# Shaping a nanobody against fungal nuclear transport factor 2

The target was a fungal nuclear transport factor 2: MSDFQAIAVEFVKHYYNTFDTDRASLVGLYRDNSMLTFQGSQHLGAASIAEKLVSLPFQKVQHHYNPPDAQPTANGIIVLVTGQLAVDGDADRPLGFSQAFHLVQDPAGQWFVYNDIFNLVVV

The starting nanobody was: QVQLVESGGGLVQAGGSLRLSCAASGITSSIRLMGWYRQAPGKERELVAGIVSSSGRTYYADSVKGRFTISRDNAKNTVYLQMNSLKPEDTAVYYCAANVPARFSKYYWGQGTQVTVSS

Structure prediction before any mutation:
Amino acid sequence: MSDFQAIAVEFVKHYYNTFDTDRASLVGLYRDNSMLTFQGSQHLGAASIAEKLVSLPFQKVQHHYNPPDAQPTANGIIVLVTGQLAVDGDADRPLGFSQAFHLVQDPAGQWFVYNDIFNLVVV
Amino acid sequence: QVQLVESGGGLVQAGGSLRLSCAASGITSSIRLMGWYRQAPGKERELVAGIVSSSGRTYYADSVKGRFTISRDNAKNTVYLQMNSLKPEDTAVYYCAANVPARFSKYYWGQGTQVTVSS
């Protein structure tokens, strides 16, 4: 497994585990120049992204994702995740989703989410 | 590398106010975010408020918006949580947290300070 694929797998596991247990802590993965597009609405910067994520009408959520696909980019790693999520314990009505991340390193070499695009998907 | 010390907790009647403080020490130049979380008995730890060090932008849980205010003393590595119009539901241990860059992300946590709101 290549370094970029290994990083993507580790990131995705961390991301969804954090989302499903303490989604407010995801703010630590974003920077002031990060952008989230959530179902077509754009949120720029870590604080705006954090407010969007904590405002989502989910009491409980669990992501069940497929193995991620990843490719190196000129300055990082693009990651595509597909899967389903269950909200508020309703496993009988799972929602399909697709999420793309662009992971980049800061000057100290630490990974963060530069771009994040999330869409629910009709299956 | 970052140590956090909370203060200001205590017992207060519903409708009252408290101000929490969190002083950071160690390698504080690496701190990107500071914030407050709380945990009530038998419940999971949840966000209360946060502040981005570089921009000063703030974010809040819906349950505290309009009642709580986070602020930072730029001359000191200290954040404050002004808690107004307190309710019994606000009873919890309040933890200060600081985020630093790491492989993905790393948080340092304080020891916590108890807030008890009596009816």
């Amino acid at each position: 497994m290549s370094d970029f694929q290994a990083i993507a797998v580790e990131f995705v596991k961390h991301y969804y585990n954090t989302f499903d247990t303490d989604r407010a802590s995801l703010v630590g993965l974003y920077r002031d120049n990060s952008m989230l597009t959530f179902q077509g609405s754009q949120h720029l910067g870590a604080a705006s992204i954090a407010e969007k994520l904590v405002s989502l009408p989910f009491q409980k959520v669990q992501h069940h994702y497929n193995p991620p696909d990843a490719q190196p980019t000129a300055n990082g790693i693009i990651v595509l995740v597909t899967g389903q999520l269950a909200v508020d314990g309703d496993a009988d009505r799972p929602l399909g989703f697709s999420q793309a991340f662009h992971l980049v390193q800061d000057p100290a070499g630490q990974w963060f989410v530069y771009n994040d695009i999330f869409n629910l998907v009709v299956v | 590398q970052v140590q956090l010390v909370e203060s200001g907790g205590g017992l207060v009647q519903a409708g009252g106010s408290l101000r929490l403080s969190c002083a950071a020490s160690g390698i504080t130049s690496s701190i990107r975010l500071m914030g407050w979380y709380r945990q009530a008995p038998g419940k999971e730890r949840e966000l209360v408020a946060g502040i981005v060090s570089s921009s000063g932008r703030t974010y809040y849980a819906d349950s505290v918006k309009g009642r709580f205010t986070i602020s930072r003393d730029n001359a000191k590595n200290t954040v404050y949580l002004q808690m107004n119009s307190l309710k019994p539901e606000d009873t919890a241990v309040y933890y200060c947290a600081a985020n630093v860059p790491a492989r993905f992300s790393k948080y340092y946590w304080g020891q916590g300070t108890q807030v008890t709101v009596s009816s």

The site took in a helical surface around the target's Ile7, Glu10, Phe11 and His14, the stretch from Asp22 to Asp32, a helix running through Ala46 to Val54, and the strand residues Asp106, Gln110 and Trp111. Numbers here run sequentially along each chain and follow no antibody scheme. All structures were computed, so every binding effect is a prediction and none was measured.

## CDR1 and CDR2 beside target Val27 and Ala47

The first design put asparagine in place of Leu33 in CDR1 and isoleucine in place of Val52 in CDR2. The leucine had rested against target Val27, while the valine only grazed target Asp32 and Ala47. Compared with the starting nanobody, this variant was predicted to bind tighter, and it became the current lead.

Asn33 just brushed target Val27 and Gly28, and Ile52 extended its light contacts to Val27 and Ala46. Binder Arg32 traded its hydrogen bonds to the Gly28 and Tyr30 backbone for a salt bridge with target Asp106, and binder Arg103 lost a backbone hydrogen bond to Trp111. These mixed changes did not clearly explain the gain, and neither mutation was tested alone.

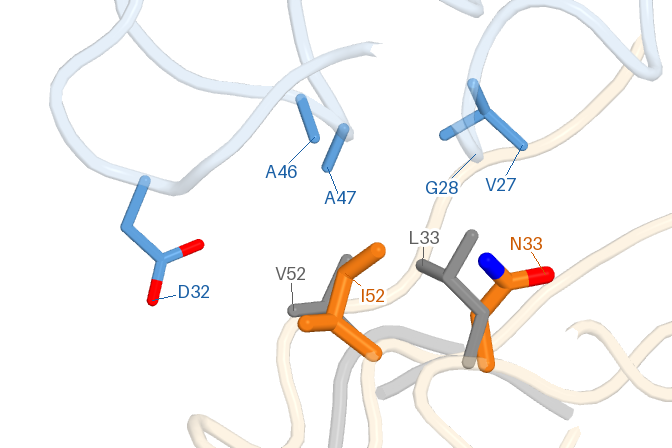
Isoleucine in place of Val52 and asparagine in place of Leu33 near target Val27, Gly28, Asp32, Ala46 and Ala47, with old side chains gray, new ones orange and target residues blue. In every panel, a dashed line is a polar contact in that particular model; the discussion ignores those that don't recur across predictions.

Next came leucine in place of Arg57, a CDR2 residue that only skimmed target Ala47. The predicted verdict was reduced binding, so arginine stayed. Leucine touched Ala47 just as lightly, and binder Arg32 gained a hydrogen bond to target Gln110. Nothing in those contacts accounted for the loss.

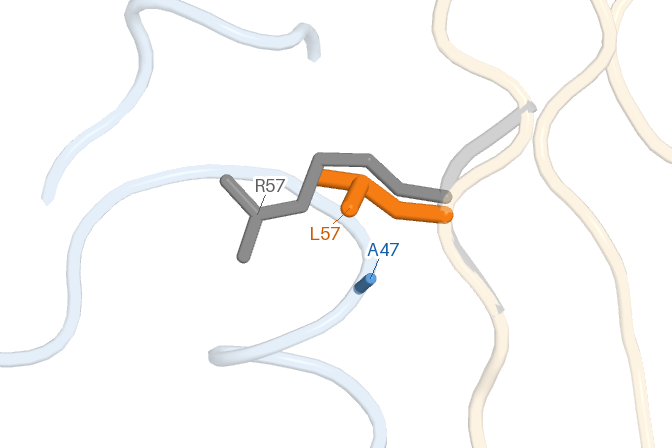
Leucine in place of Arg57, beside target Ala47.

## CDR3 along target Gly28

In CDR3, glycine was tried in place of Ser105, which lay against target Gly28. Binding worsened sharply in the model, and the serine was retained. Glycine made no lasting contact with the target. Removing the side chain probably left a gap, and glycine's flexibility may also have loosened the loop.

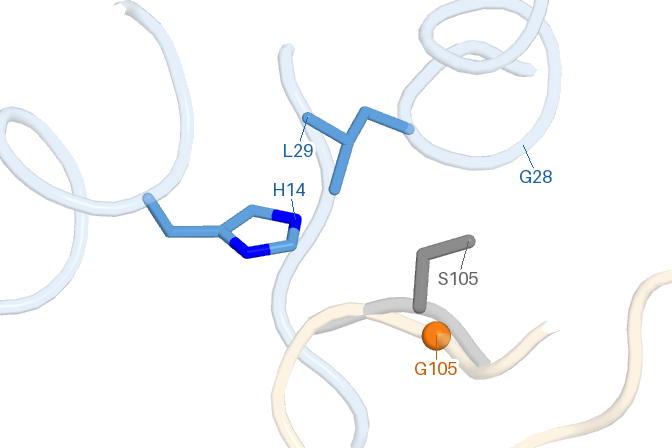
Glycine in place of Ser105, with target His14, Gly28 and Leu29.

Another design had glutamine in place of Asn99, a CDR3 residue at the fringe of target Gly28. Its computed effect was to weaken binding, and it was set aside. Glutamine sat more fully against Gly28, but binder Tyr107 lost its hydrogen bond to that residue's backbone. Closer contact alone was apparently not enough.

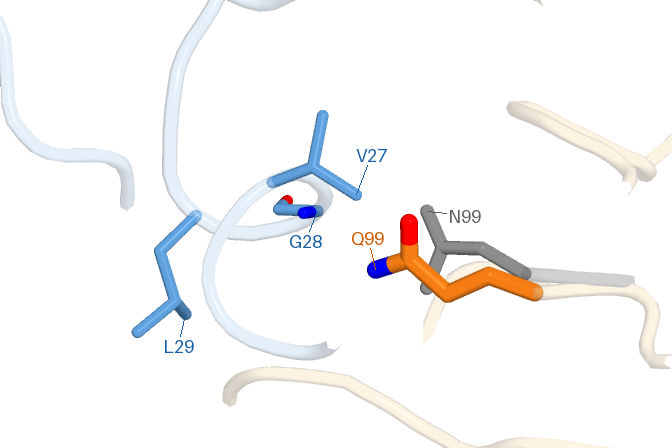
Glutamine in place of Asn99, near target Val27, Gly28 and Leu29.

A triple mutation put tyrosine in place of both Asn99 and Ser105, and tryptophan in place of Tyr107. The first two had touched target Gly28, while Tyr107 had leaned on Ser25 and hydrogen-bonded to the backbone of Ser25 and Gly28. The model suggested far lower affinity than the current lead's, and none of the three was kept.

The nanobody could not be placed reliably, so there were no new contacts to read. Enlarging three residues over one stretch of target backbone may have crowded it.

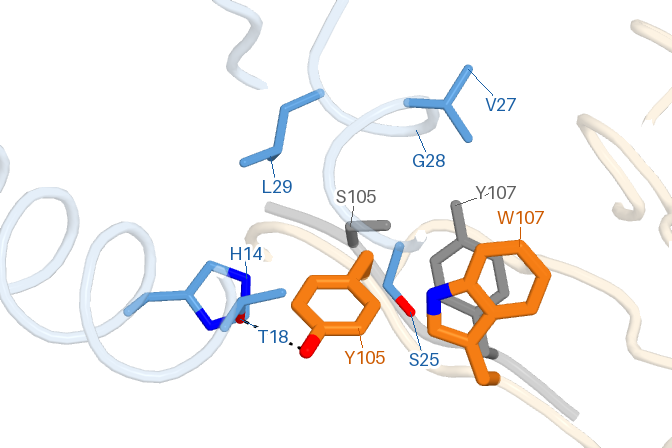
Tyrosine in place of Ser105 and tryptophan in place of Tyr107, with target His14, Thr18, Ser25 and Val27 to Leu29.

Then came glutamate in place of Asn99, again replacing that faint contact with target Gly28. Against the current lead, this variant was expected to bind tighter, and it took over.

Like glutamine, glutamate settled against Gly28, and binder Tyr107 lost its hydrogen bond there, so that loss could not by itself explain glutamine's result. This time binder Arg32 also regained its hydrogen bond to the Gly28 backbone, giving up the Asp106 salt bridge and its packing against target Arg31. The new negative charge may have helped draw Arg32 into that arrangement.

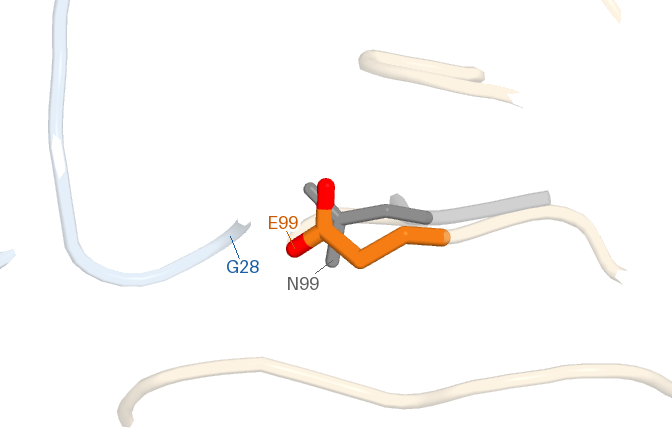
Glutamate in place of Asn99, beside target Gly28.

## CDR1 and CDR3 around target Arg31, Gln110 and Glu10

The following design combined glutamine in place of Arg32, asparagine in place of Glu99 and valine in place of Ala102. Arg32 had hydrogen-bonded to the target's Gly28 backbone but sat near the like-charged Arg31. Glu99 had rested on Gly28, and the backbone of Ala102 had bonded to target Gln110. The computed verdict was improved binding, and all three mutations went into the current lead.

Gln32 hydrogen-bonded to the backbone of target Val27 and Tyr30 while lying against Gly28 and Arg31. Asn99 bonded to the Gly28 backbone, and Val102 nestled against Gln110. In CDR2, Ile52 closed onto target Ala46, and Ser54 and Ser55 bonded to target Asp32. A neutral amide plausibly suited the exposed backbone while avoiding repulsion from Arg31, though the gain belonged to the set as a whole.

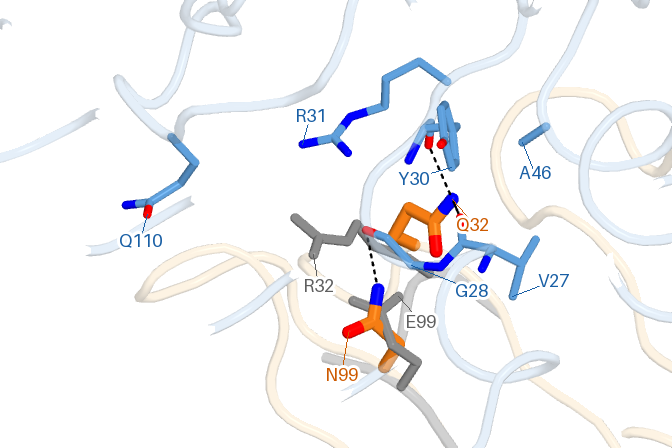
Glutamine in place of Arg32 and asparagine in place of Glu99, with target Val27, Gly28, Tyr30, Arg31, Ala46 and Gln110.

Alanine in place of Val102 was then paired with phenylalanine in place of Tyr107. The valine had contacted target Gln110, and the tyrosine had hydrogen-bonded to the Ser25 and Gly28 backbone. Predicted binding worsened greatly, leaving the current lead unchanged.

Alanine hardly reached Gln110. Phenylalanine still lay on Ser25 but, lacking a hydroxyl, lost the hydrogen bonds. Binder Asn99 also let go of Gly28, and Gln32 shifted from Tyr30 to Gly28. New contacts from framework Tyr37 to target Asp22 and Ser25 evidently did not compensate. The missing hydroxyl was a reasonable suspect, but so was the smaller residue at 102.

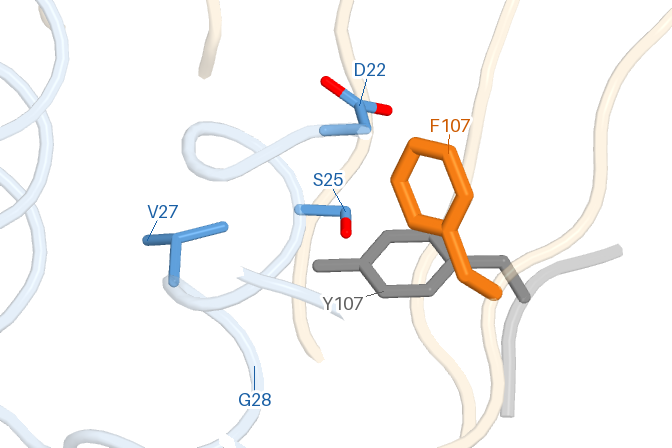
Phenylalanine in place of Tyr107, with target Asp22, Ser25, Val27 and Gly28.

A single mutation put tyrosine in place of Arg103, the CDR3 residue that formed a salt bridge with target Glu10. Its modelled effect was to weaken binding severely, so arginine remained. No trustworthy binding arrangement emerged. A neutral ring cannot supply the charge pairing, which suggested that the salt bridge helped anchor the loop.

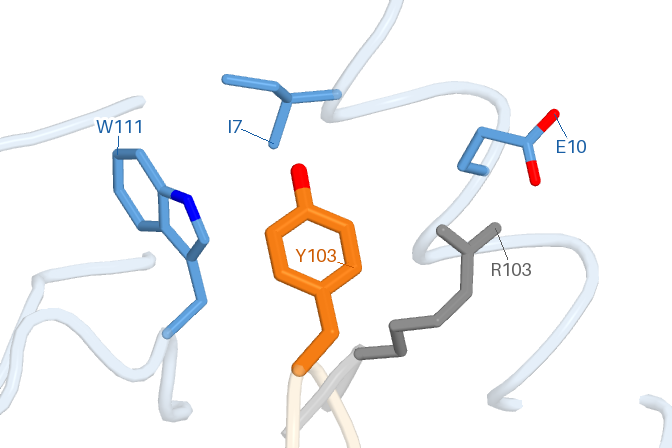
Tyrosine in place of Arg103, near target Ile7, Glu10 and Trp111.

Leucine was tried in place of Gln32, whose amide bonded to the backbone of target Val27 and Tyr30. The model put affinity far lower than before, and glutamine was kept.

Leucine still fitted against Gly28 and Arg31, but its side chain could not hydrogen-bond. Binder Asn99 lost its bond to Gly28, and Ser105 lost both its Gly28 contact and a hydrogen bond it had by then formed with target His14. Binder Pro101 did gain contact with Gln110. Position 32 seemed to need polar atoms, perhaps partly to steady the neighboring CDR3.

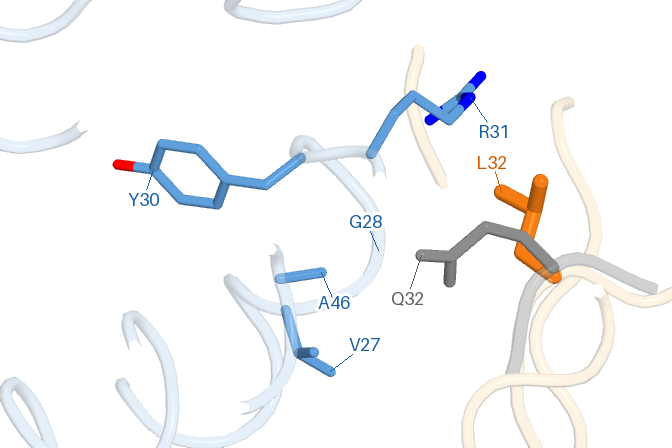
Leucine in place of Gln32, with target Val27, Gly28, Tyr30, Arg31 and Ala46.

Another design carried arginine in place of Gln32, proline in place of Arg103 and phenylalanine in place of Tyr107. The old residues had bonded, respectively, to the target's Val27 and Tyr30 backbone, to Glu10, and to the Ser25 and Gly28 backbone. Relative to the current lead, the variant was predicted to bind far more weakly, and it was dropped.

Its position on the target was left uncertain. Losing the salt bridge and the hydroxyl while returning a positive charge beside Arg31 could all have contributed.

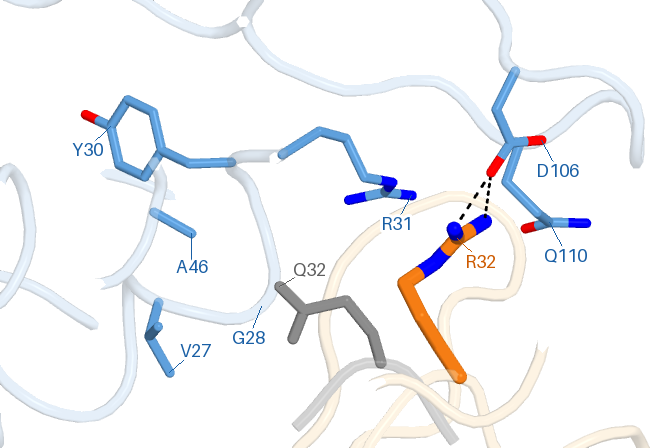
Arginine in place of Gln32, with target Val27, Gly28, Tyr30, Arg31, Asp106 and Gln110.

## CDR2 and the tip of CDR3

Valine in place of Ser54 came with glutamine in place of Arg103. The serine had hydrogen-bonded to target Asp32, and the arginine had paired with target Glu10. The modelled verdict was greatly reduced binding, and neither mutation was carried forward.

Neither new residue held a consistent target contact. Binder Ser105 also came away from His14 and Gly28, although Phe104 picked up target Leu29. Each mutation removed the partner of a target carboxylate, a likely cost that could not be divided between them.

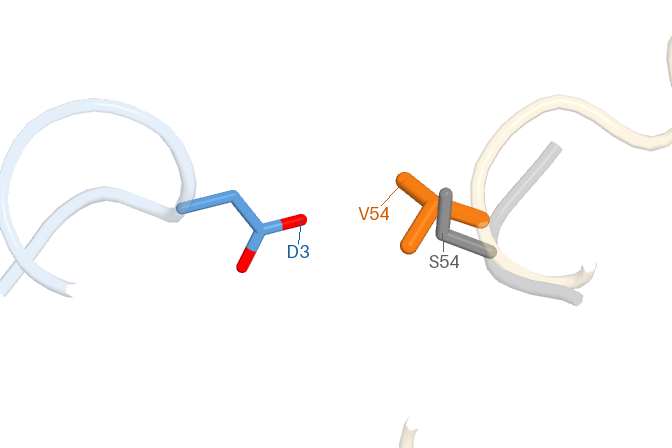
Valine in place of Ser54, with target Asp3 drawn and the old binder laid onto the new pose.

The next design had leucine in place of Ile52 and tyrosine in place of Ser105. The isoleucine had covered target Ala46 and Ala47, while the serine had bonded to His14 and touched Gly28. Computed binding fell steeply, so the current lead stood.

Leucine kept only Ala46. Tyrosine spread across target His14, Thr18 and Leu29 and hydrogen-bonded to Thr18, and binder Arg103 gained contacts with Glu10 and Trp111. However, the serine's bond to His14 was gone, and binder Phe104 left target Ile7. The large ring may have displaced the loop tip, though the leucine could share the blame.

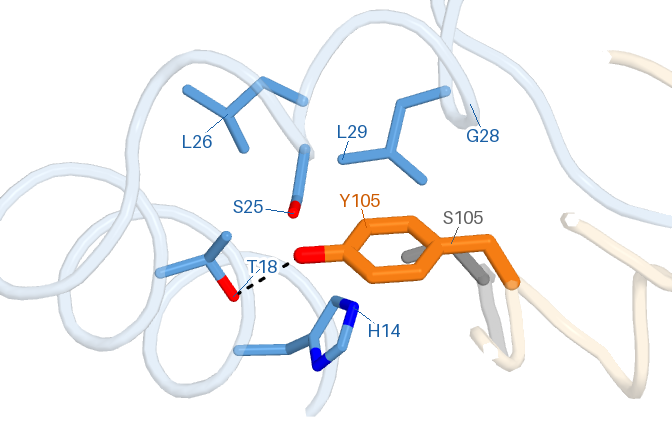
Tyrosine in place of Ser105, with target His14, Thr18, Ser25, Leu26, Gly28 and Leu29.

Methionine in place of Ser55, glutamine in place of Tyr59 and serine in place of Pro101 were tested together. Ser55 had bonded to target Asp32, Tyr59 had lain across Val27, Ala47, Ala50 and Glu51, and Pro101 had rested on Arg31. Together they were expected to weaken binding drastically, and all were discarded.

The model found no dependable placement. Glutamine probably could not cover the small nonpolar side chains as the ring had, but the lost serine hydroxyl and proline rigidity were also candidates.

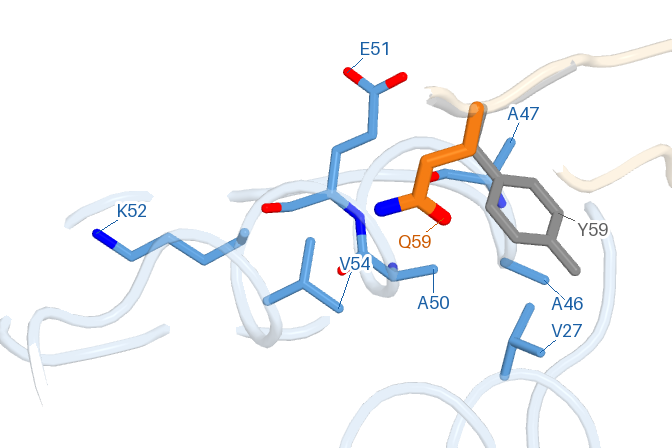
Glutamine in place of Tyr59, laid onto the earlier design's pose, with target Val27, Ala47, Ala50, Glu51 and Val54.

Leucine in place of Ser55 was combined with arginine in place of Phe104. The serine had bonded to target Asp32, and the phenylalanine had sat among target Ile7, Glu10, Phe11, His14 and Trp111. The model suggested much lower affinity, and the current lead was retained.

Here too, the complex was too uncertain to interpret. A charged side chain likely suited that largely hydrophobic and aromatic pocket poorly, even with Glu10 nearby, and leucine could not hydrogen-bond to Asp32.

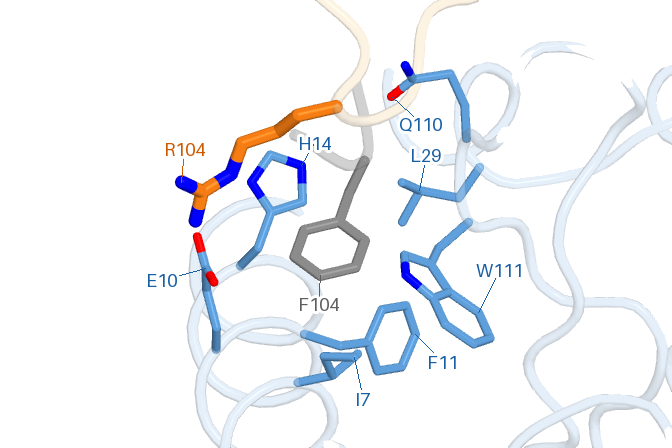
Arginine in place of Phe104, laid onto the earlier design's pose, with target Ile7, Glu10, Phe11, His14 and Trp111.

## The whole interface

The best design overall was the seventh: QVQLVESGGGLVQAGGSLRLSCAASGITSSIQNMGWYRQAPGKERELVAGIISSSGRTYYADSVKGRFTISRDNAKNTVYLQMNSLKPEDTAVYYCAANVPVRFSKYYWGQGTQVTVSS

It differed from the start by Gln32, Asn33, Ile52 and Val102. It was predicted to bind far better than the starting nanobody, and its interface was modelled with confidence. The framework contributed too: Tyr37 met target Ala24 and Ser25, Leu47 touched Ala24 and Val54, Arg45 paired with Asp22, and Lys65 paired with Glu51.

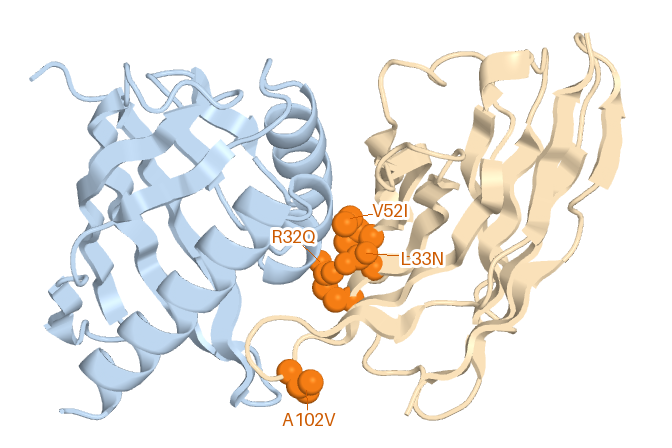
The final complex, with the target pale blue, the binder pale orange and side chains that differ from the start as orange spheres.

## What this target wants from a binder

The predictions favored polar groups that could meet the target's backbone from Ser25 to Tyr30: glutamine at binder position 32, asparagine alongside it at 99, and tyrosine at 107. They also favored arginine at 103 opposite Glu10 and a small serine at 105 between His14 and Gly28. Single mutations supported the choices at 32, 103 and 105 most directly, while the preference at 99 appeared to depend on its neighbors.

On the less direct evidence of combined mutations, the models favored phenylalanine at 104 in the pocket by target Phe11 and Trp111, tyrosine at 59 and isoleucine at 52 around Ala47, valine at 102 against Gln110, and serines at 54 and 55 facing Asp32.

The predictions disfavored nonpolar replacements for hydrogen-bonding residues, loss of the charge at 103, glycine at 105 and leucine at 57. Designs with added bulk at 105 also fared poorly in the models, even when the larger side chain made new contacts.